Side-chain changes in an antibody Fv against a transporter

The target, a transporter or possibly one domain of it: MESQPNNPLHGKTLEAILNELVDYYGWEQMGYYVNINSFQHEPSVKSSLNFLRKTPWARKKVEDLYLKMQERK

The starting antibody Fv: VH: EVKLVESEGGLVQPGSSMKFSCTASGFTFSLYNMAWVRQVPGKGLEWVANIGAFGKYKDYLDSLKSRFIISRDNAKNILYLQMSSLKSEDTATYYCARRDGPFGFQYWGQGTTLTVSS VL: DIVMTQSQKFMSTSVGDRVSVTCKASQNIGNFLAWYQQKPGQSPKALIYSASTRHSGVPDRFTGSGSGTDFTLTINNVQSEDLAYFCQQTYDPRATFGGGTKLEIK

The predicted pose of the binder on its target:
Amino acid sequence: MESQPNNPLHGKTLEAILNELVDYYGWEQMGYYVNINSFQHEPSVKSSLNFLRKTPWARKKVEDLYLKMQERK
Amino acid sequence: EVKLVESEGGLVQPGSSMKFSCTASGFTFSLYNMAWVRQVPGKGLEWVANIGAFGKYKDYLDSLKSRFIISRDNAKNILYLQMSSLKSEDTATYYCARRDGPFGFQYWGQGTTLTVSS
Amino acid sequence: DIVMTQSQKFMSTSVGDRVSVTCKASQNIGNFLAWYQQKPGQSPKALIYSASTRHSGVPDRFTGSGSGTDFTLTINNVQSEDLAYFCQQTYDPRATFGGGTKLEIK
């Protein structure tokens, strides 16, 4: 992933982003914001990472949510 | 059945410390972010602290940040609130609550009362 | 933080009446608004989420409306108990609550 100066995604793996989001929002709020099955059915970091790595549109939504979270902090 | 049960409250002097626990059952505790919310008698509800499902992210009402510590033990299904340097304004009923995202707090404990008085 | 204001602390009413409890947010929170009922000496009970959706088991005499900054809980056929109603923004994980509105039944 290429990053810009001052980009909150700089140096962050997708796994790190997902862990921070889940710990901040919780799985239910994540499922409400990003409507994918892995957030709603027996959610886990592993299953969600597998899906996000294969699914660019979902990954983009997750990354956008992370940026929004950083603005709200 | 989802249940949240807070430990017994108490009467303490200003400057004291106290720790509440909350035992969770009826749901997969490690999947849910948790919170403490308090209520001064006859008054409204005040959020105290949040903890993430993984126990890494913790956040507090700004005025409490230096004195209160939220923690959890996912192996035992217990949420904790450690309170130090207690003041009379900390007198309240403290509720353990499950954070359900956009649904708010669907499940609350019965509440446990802390009284801080000289 | 997002300030939630319930301007009426007390409302006098009678059994069978229709009452509207208002709640105002200090910023646009979309429909991320919850309502709670609380009986004296008890923990809060969730009534409404997403501004207008009833939790399971909540009677349809409770109706939530509004979005953005202005929200209303309408209670039809008021019952015989003194009850308090609180709003809460669910927009930010740092929850904030309205000060509450107590119904005084005459």

The site was mostly helical. Heavy CDR-H2 lay against target D23, CDR-H1 reached target W27, and CDR-H3 covered target E28, Q29 and Y32. Light CDR-L3 met target Y24, Y25, Q29 and R72. Numbering is sequential along each chain and follows no antibody scheme. Binder residues are always marked heavy or light, and all others belong to the target. Every structure and outcome described here came from computation, not experiment.

1. The first mutant carried heavy L31K, replacing a CDR-H1 leucine that rested on target W27. Predicted affinity decreased, and the starting design remained the baseline. The lysine found no steady partner, probably because a flexible, charged side chain made a poor substitute for a hydrophobic one against the indole ring.

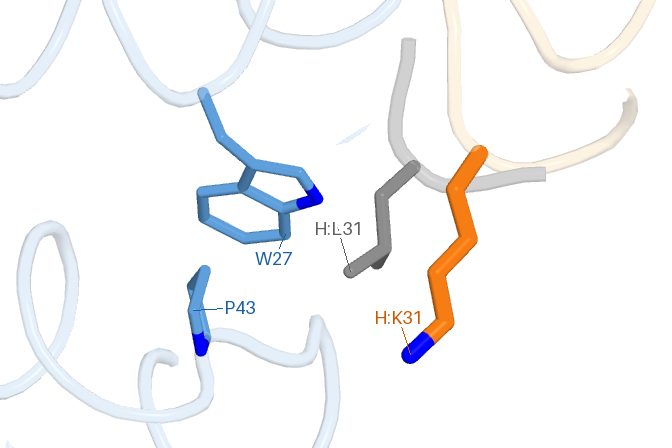
Heavy L31K near target W27 and P43, with the old side chain in gray, the new one in orange and target residues in blue. In every panel, a dashed line is a polar contact in that particular model; the text goes by what most predictions agree on, which may be fewer bonds.

2. Heavy G55D was combined with light D92G. The glycine had only grazed target D23, and the aspartate had only grazed Y24. The pair decreased predicted affinity and was dropped. The mutant could not be placed reliably on the target. A new carboxylate near D23 may have been repelled, or glycine may have loosened CDR-L3, but the two effects could not be separated.

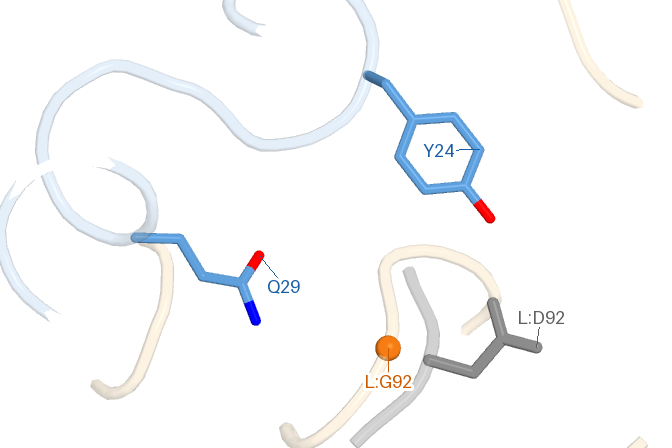
Light D92G with target Y24 and Q29.

3. Heavy Y57F removed the hydroxyl from a CDR-H2 residue that lay against target D23, Y24 and K73 and hydrogen-bonded to D23 through its backbone. Predicted affinity was essentially unchanged, so the baseline kept tyrosine. Phenylalanine made the same contacts, suggesting that the hydroxyl contributed little.

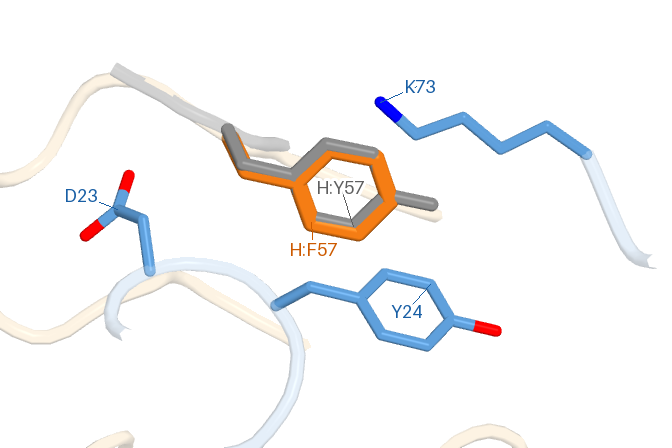
Heavy Y57F with target D23, Y24 and K73.

4. Heavy F54L replaced a CDR-H2 ring that sat against target N19, V22, D23 and V45, on a residue whose backbone also bonded to D23. A decrease in predicted affinity left the baseline as it was. No dependable binding arrangement emerged. Leucine is hydrophobic too, so this patch probably needed the size or flat shape of the ring.

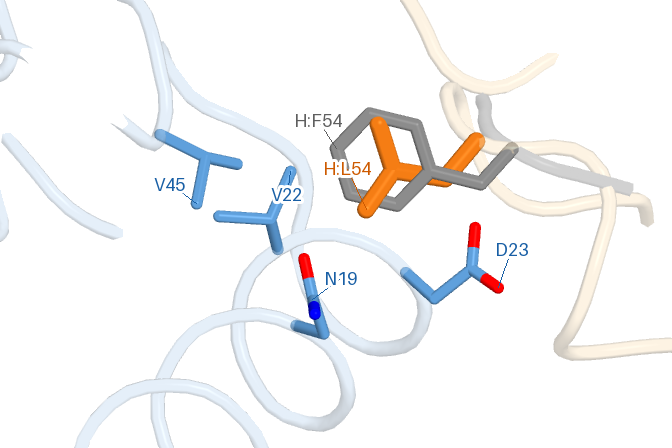
Heavy F54L with target N19, V22, D23 and V45.

5. Heavy P102S and heavy F103E changed adjacent CDR-H3 residues. The proline had contacted target Q29 and Y32, and the phenylalanine had leaned on E28. Predicted affinity decreased sharply, and neither change was kept. The modelled complex was too uncertain to show new contacts. The pair removed nonpolar surface and added an acid where heavy D100 already lay close to target E28, and either effect could have been costly.

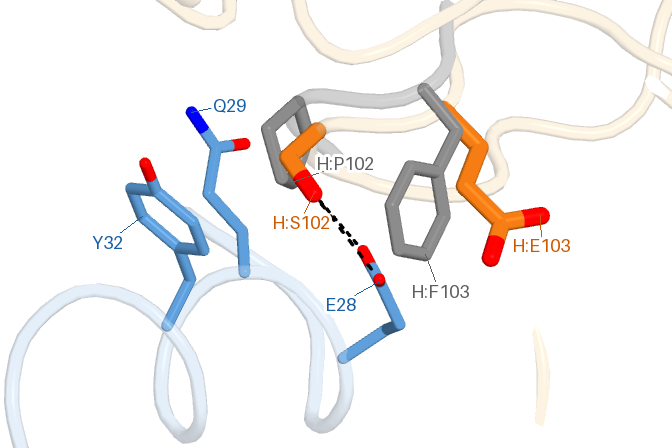
Heavy P102S and heavy F103E with target E28, Q29 and Y32.

6. Heavy G52A added a methyl group to a CDR-H2 residue in marginal contact with target D23. The result was a large decrease in predicted affinity, and glycine stayed. The mutant had no convincing fit to the target. There may have been no room for a side chain, or the loop may have needed backbone angles that glycine adopts most easily.

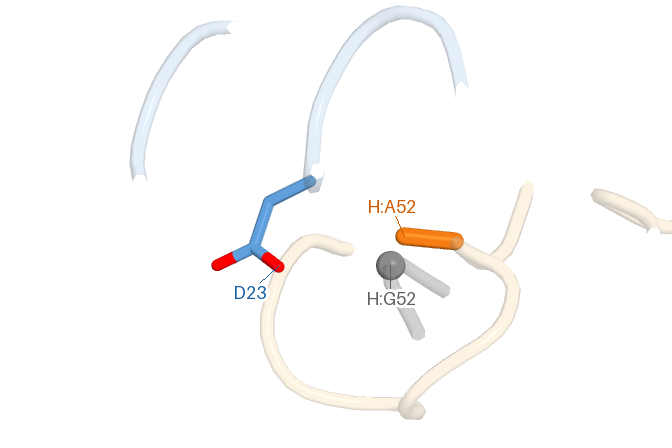
Heavy G52A beside target D23.

7. Heavy Y57K put lysine in place of the ring that touched target D23, Y24 and K73. Predicted affinity decreased, and the change was discarded. Lysine preserved the backbone bond and the contacts with D23 and Y24, but brought its positive charge close to K73. Light Y91 also stopped resting against R72 and gained a hydrogen bond to K68. Loss of the ring, together with charge repulsion, was the likely cost.

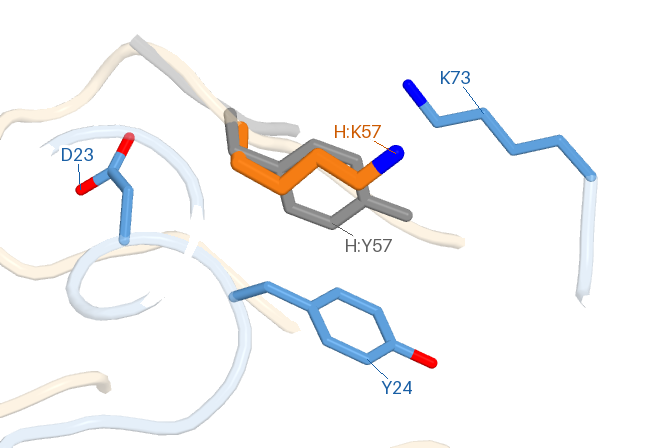
Heavy Y57K with target D23, Y24 and K73.

8. Light P93I replaced a CDR-L3 proline seated against target Y24 and Y25. Predicted affinity increased, and this mutant became the baseline. Isoleucine touched the same tyrosines, and the heavy G55 backbone gained a hydrogen bond to D23. Meanwhile, the bonds from heavy R99 to Y24 and from light T90 to Q29 disappeared, as did the contact of light F32 with Y33. Isoleucine may have fitted the rings better or relaxed the loop, but the contacts alone did not explain the gain.

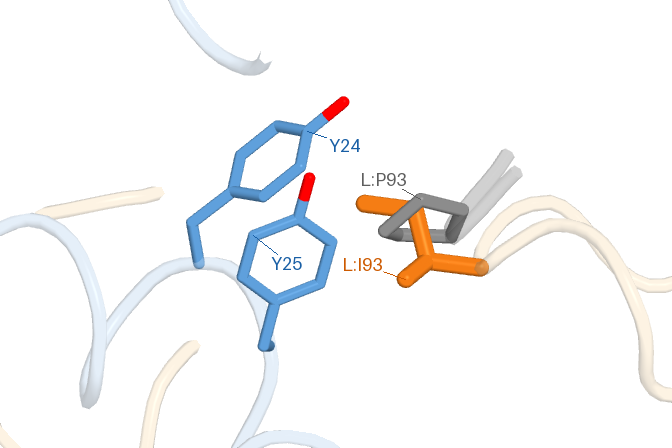
Light P93I with target Y24 and Y25.

9. Heavy F54Q and heavy Y57K exchanged two CDR-H2 rings for polar side chains. The first ring had covered target N19, V22, D23 and V45, and the second D23, Y24 and K73. Predicted affinity decreased steeply, and the baseline stood. No trustworthy complex was obtained. The lysine alone had done less harm on the earlier baseline, which suggested that losing the phenylalanine added to the damage.

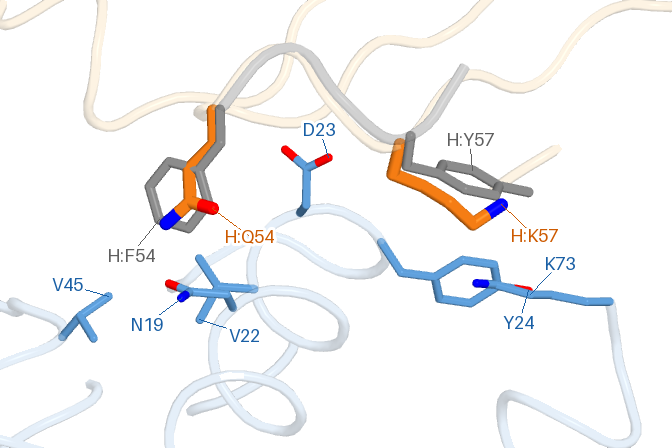
Heavy F54Q and heavy Y57K, laid onto the earlier design's pose, with target N19, V22, D23, Y24, V45 and K73.

10. This mutant joined heavy G55S to light I93W. The glycine backbone had bonded to target D23, while the isoleucine had lain against Y24 and Y25. Together they greatly decreased predicted affinity, and both were set aside. The position of the Fv on the target became uncertain. Serine may have distorted the CDR-H2 turn, or tryptophan may have been too bulky beside the tyrosines, but neither was tested alone.

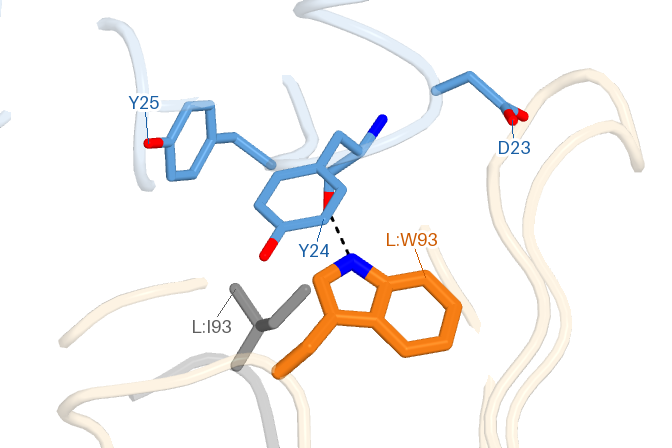
Light I93W with target D23, Y24 and Y25.

11. Heavy G52N placed an amide side chain on the glycine that skimmed target D23. Predicted affinity decreased by a wide margin, so glycine was retained. As with alanine, the complex could not be modelled with confidence. Since both a small nonpolar group and a polar one fared badly, the position appeared to need glycine's lack of bulk or its backbone freedom.

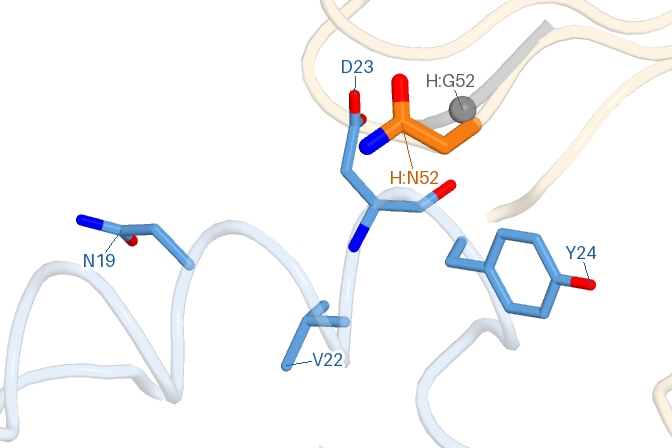
Heavy G52N, laid onto the earlier design's pose, with target N19, V22, D23 and Y24.

12. Heavy L31W enlarged the CDR-H1 residue that lay on target W27. An increase in predicted affinity made this the new baseline, with light P93I carried along. Tryptophan kept the W27 contact, extended to the loop residues E42 and P43, and formed a backbone-to-backbone hydrogen bond with W27. Around D23, heavy A53 gained a backbone bond and heavy K56 gained packing, while heavy N33 lost its bond and heavy Y57 its packing. The broad ring probably helped by covering surface beyond leucine's reach.

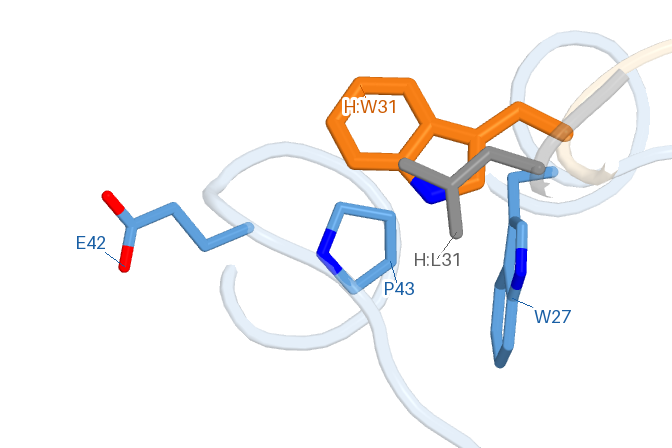
Heavy L31W with target W27, E42 and P43.

13. Heavy N33V came with light F32L. The asparagine had hydrogen-bonded to the backbone of target Y24, and the CDR-L1 phenylalanine had rested on target Y32. Predicted affinity increased, and both changes entered the baseline. Valine gave up the hydrogen bond and settled against Y25, while leucine only brushed Y32. A nonpolar contact may have been worth more than a bond from an amide that had to shed water, although the gain could not be assigned to either change alone.

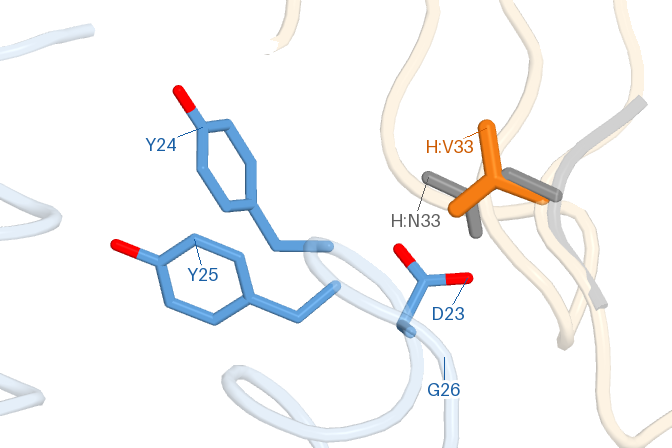
Heavy N33V with target D23, Y24, Y25 and G26.

14. Heavy Y57V substituted a short, branched side chain for the ring, which in this baseline lay against target Y24 and K73. The decrease in predicted affinity was large, and tyrosine stayed. Valine kept the backbone bond to D23 and touched D23 and Y24, but no longer reached K73. Taken with the phenylalanine and lysine mutants, this pointed to a need for an aromatic ring rather than just any hydrophobic group.

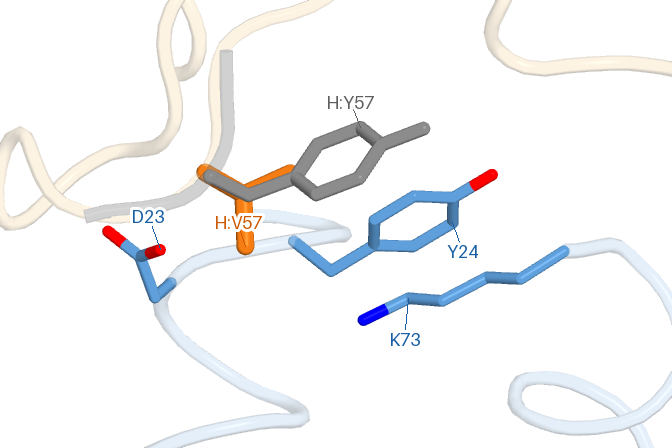
Heavy Y57V with target D23, Y24 and K73.

15. Heavy Y32R was paired with heavy G101N. The tyrosine had made only glancing contact with target E28, as had the glycine with E28 and Q29. Predicted affinity held about level, and the pair was not adopted. Arginine formed a salt bridge with E28, while asparagine hydrogen-bonded to E28 and Q29 and lay against Q29 and Y32. Heavy R99 gained bonds to the Y24 and Y25 backbones, but heavy P102 lost its contacts with Q29 and Y32, and heavy F103 moved from E28 to Y25. Lost packing and the cost of desolvating polar groups may have cancelled the new bonds.

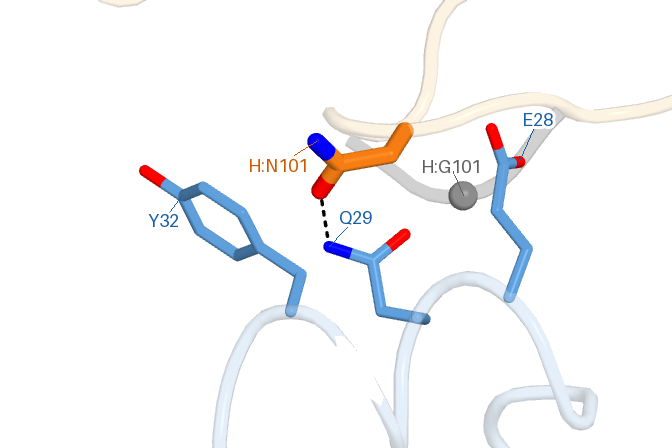
Heavy G101N with target E28, Q29 and Y32.

16. Heavy A53H and heavy K56Y introduced rings at two CDR-H2 positions whose backbones bonded to target D23, against which the lysine also rested. Predicted affinity decreased sharply, leaving the baseline unchanged. Those D23 contacts survived, and others appeared, including heavy Y57 against M69. However, heavy W31 lost its bond to W27 and its contact with E42, and heavy V33 came away from Y25. Added bulk at one or both positions may have shifted the Fv enough to unseat CDR-H1.

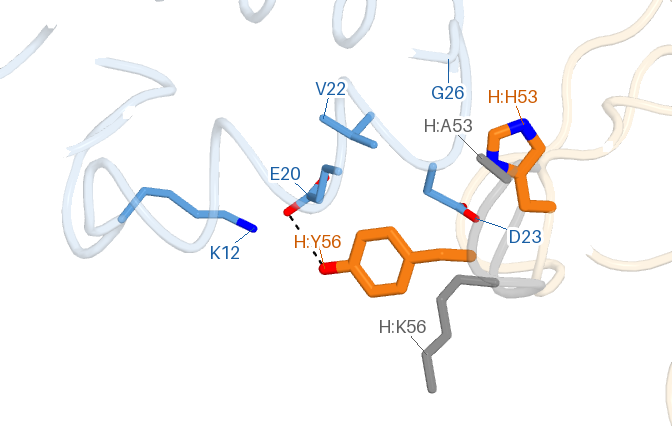
Heavy A53H and heavy K56Y with target K12, E20, V22, D23 and G26.

17. Heavy V33S put a small polar residue in place of the valine that leaned on target Y25. This decreased predicted affinity, and valine was kept. Serine made only faint contact with D23, Y24 and Y25, although heavy Y32 now rested on E28 and heavy A53 on D23. The single change supported a role for valine's nonpolar contact with Y25, without settling what light F32L had contributed.

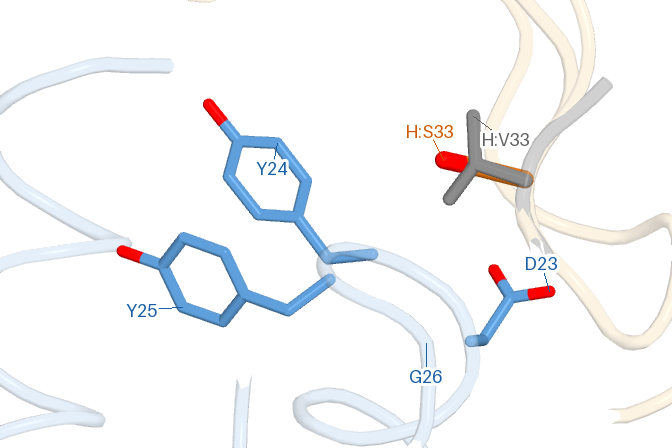
Heavy V33S with target D23, Y24, Y25 and G26.

The best design was mutant 13, which carried heavy L31W, heavy N33V, light F32L and light P93I. Its predicted affinity was far higher than that of the starting Fv, and its interface was modelled with confidence.

Its sequence: VH: EVKLVESEGGLVQPGSSMKFSCTASGFTFSWYVMAWVRQVPGKGLEWVANIGAFGKYKDYLDSLKSRFIISRDNAKNILYLQMSSLKSEDTATYYCARRDGPFGFQYWGQGTTLTVSS VL: DIVMTQSQKFMSTSVGDRVSVTCKASQNIGNLLAWYQQKPGQSPKALIYSASTRHSGVPDRFTGSGSGTDFTLTINNVQSEDLAYFCQQTYDIRATFGGGTKLEIK

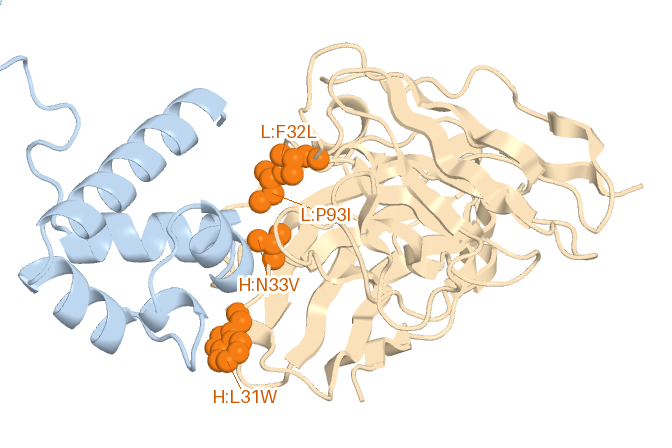
The whole final complex, with the target in pale blue, the binder in pale orange and the side chains that differ from the start as orange spheres.

The predictions favored a binder that held target D23 with backbone hydrogen bonds from heavy A53 through heavy Y57, with an aromatic ring on either side. Heavy F54 covered V22 and V45, and tyrosine or phenylalanine at heavy position 57 spanned Y24 and K73. Glycine was strongly preferred at heavy position 52. Keeping heavy A53, heavy G55 and heavy K56 also looked safer, though these were changed only in double mutants.

Around that center, the predictions favored nonpolar side chains sized to their patches: tryptophan at heavy position 31 for W27, E42 and P43, valine at heavy position 33 for Y25, and isoleucine at light position 93 for Y24. Heavy P102 and heavy F103 covered E28, Q29 and Y32, and the light Y91 backbone bonded to R72. The computed results argued against lysine at heavy positions 31 and 57, and against nonaromatic replacements for either CDR-H2 ring. Less directly, the paired changes argued against new acids near D23 or E28, extra rings within CDR-H2, and tryptophan at light position 93. Added polar bonds around E28 and Q29, which came at the expense of existing packing, brought no predicted gain.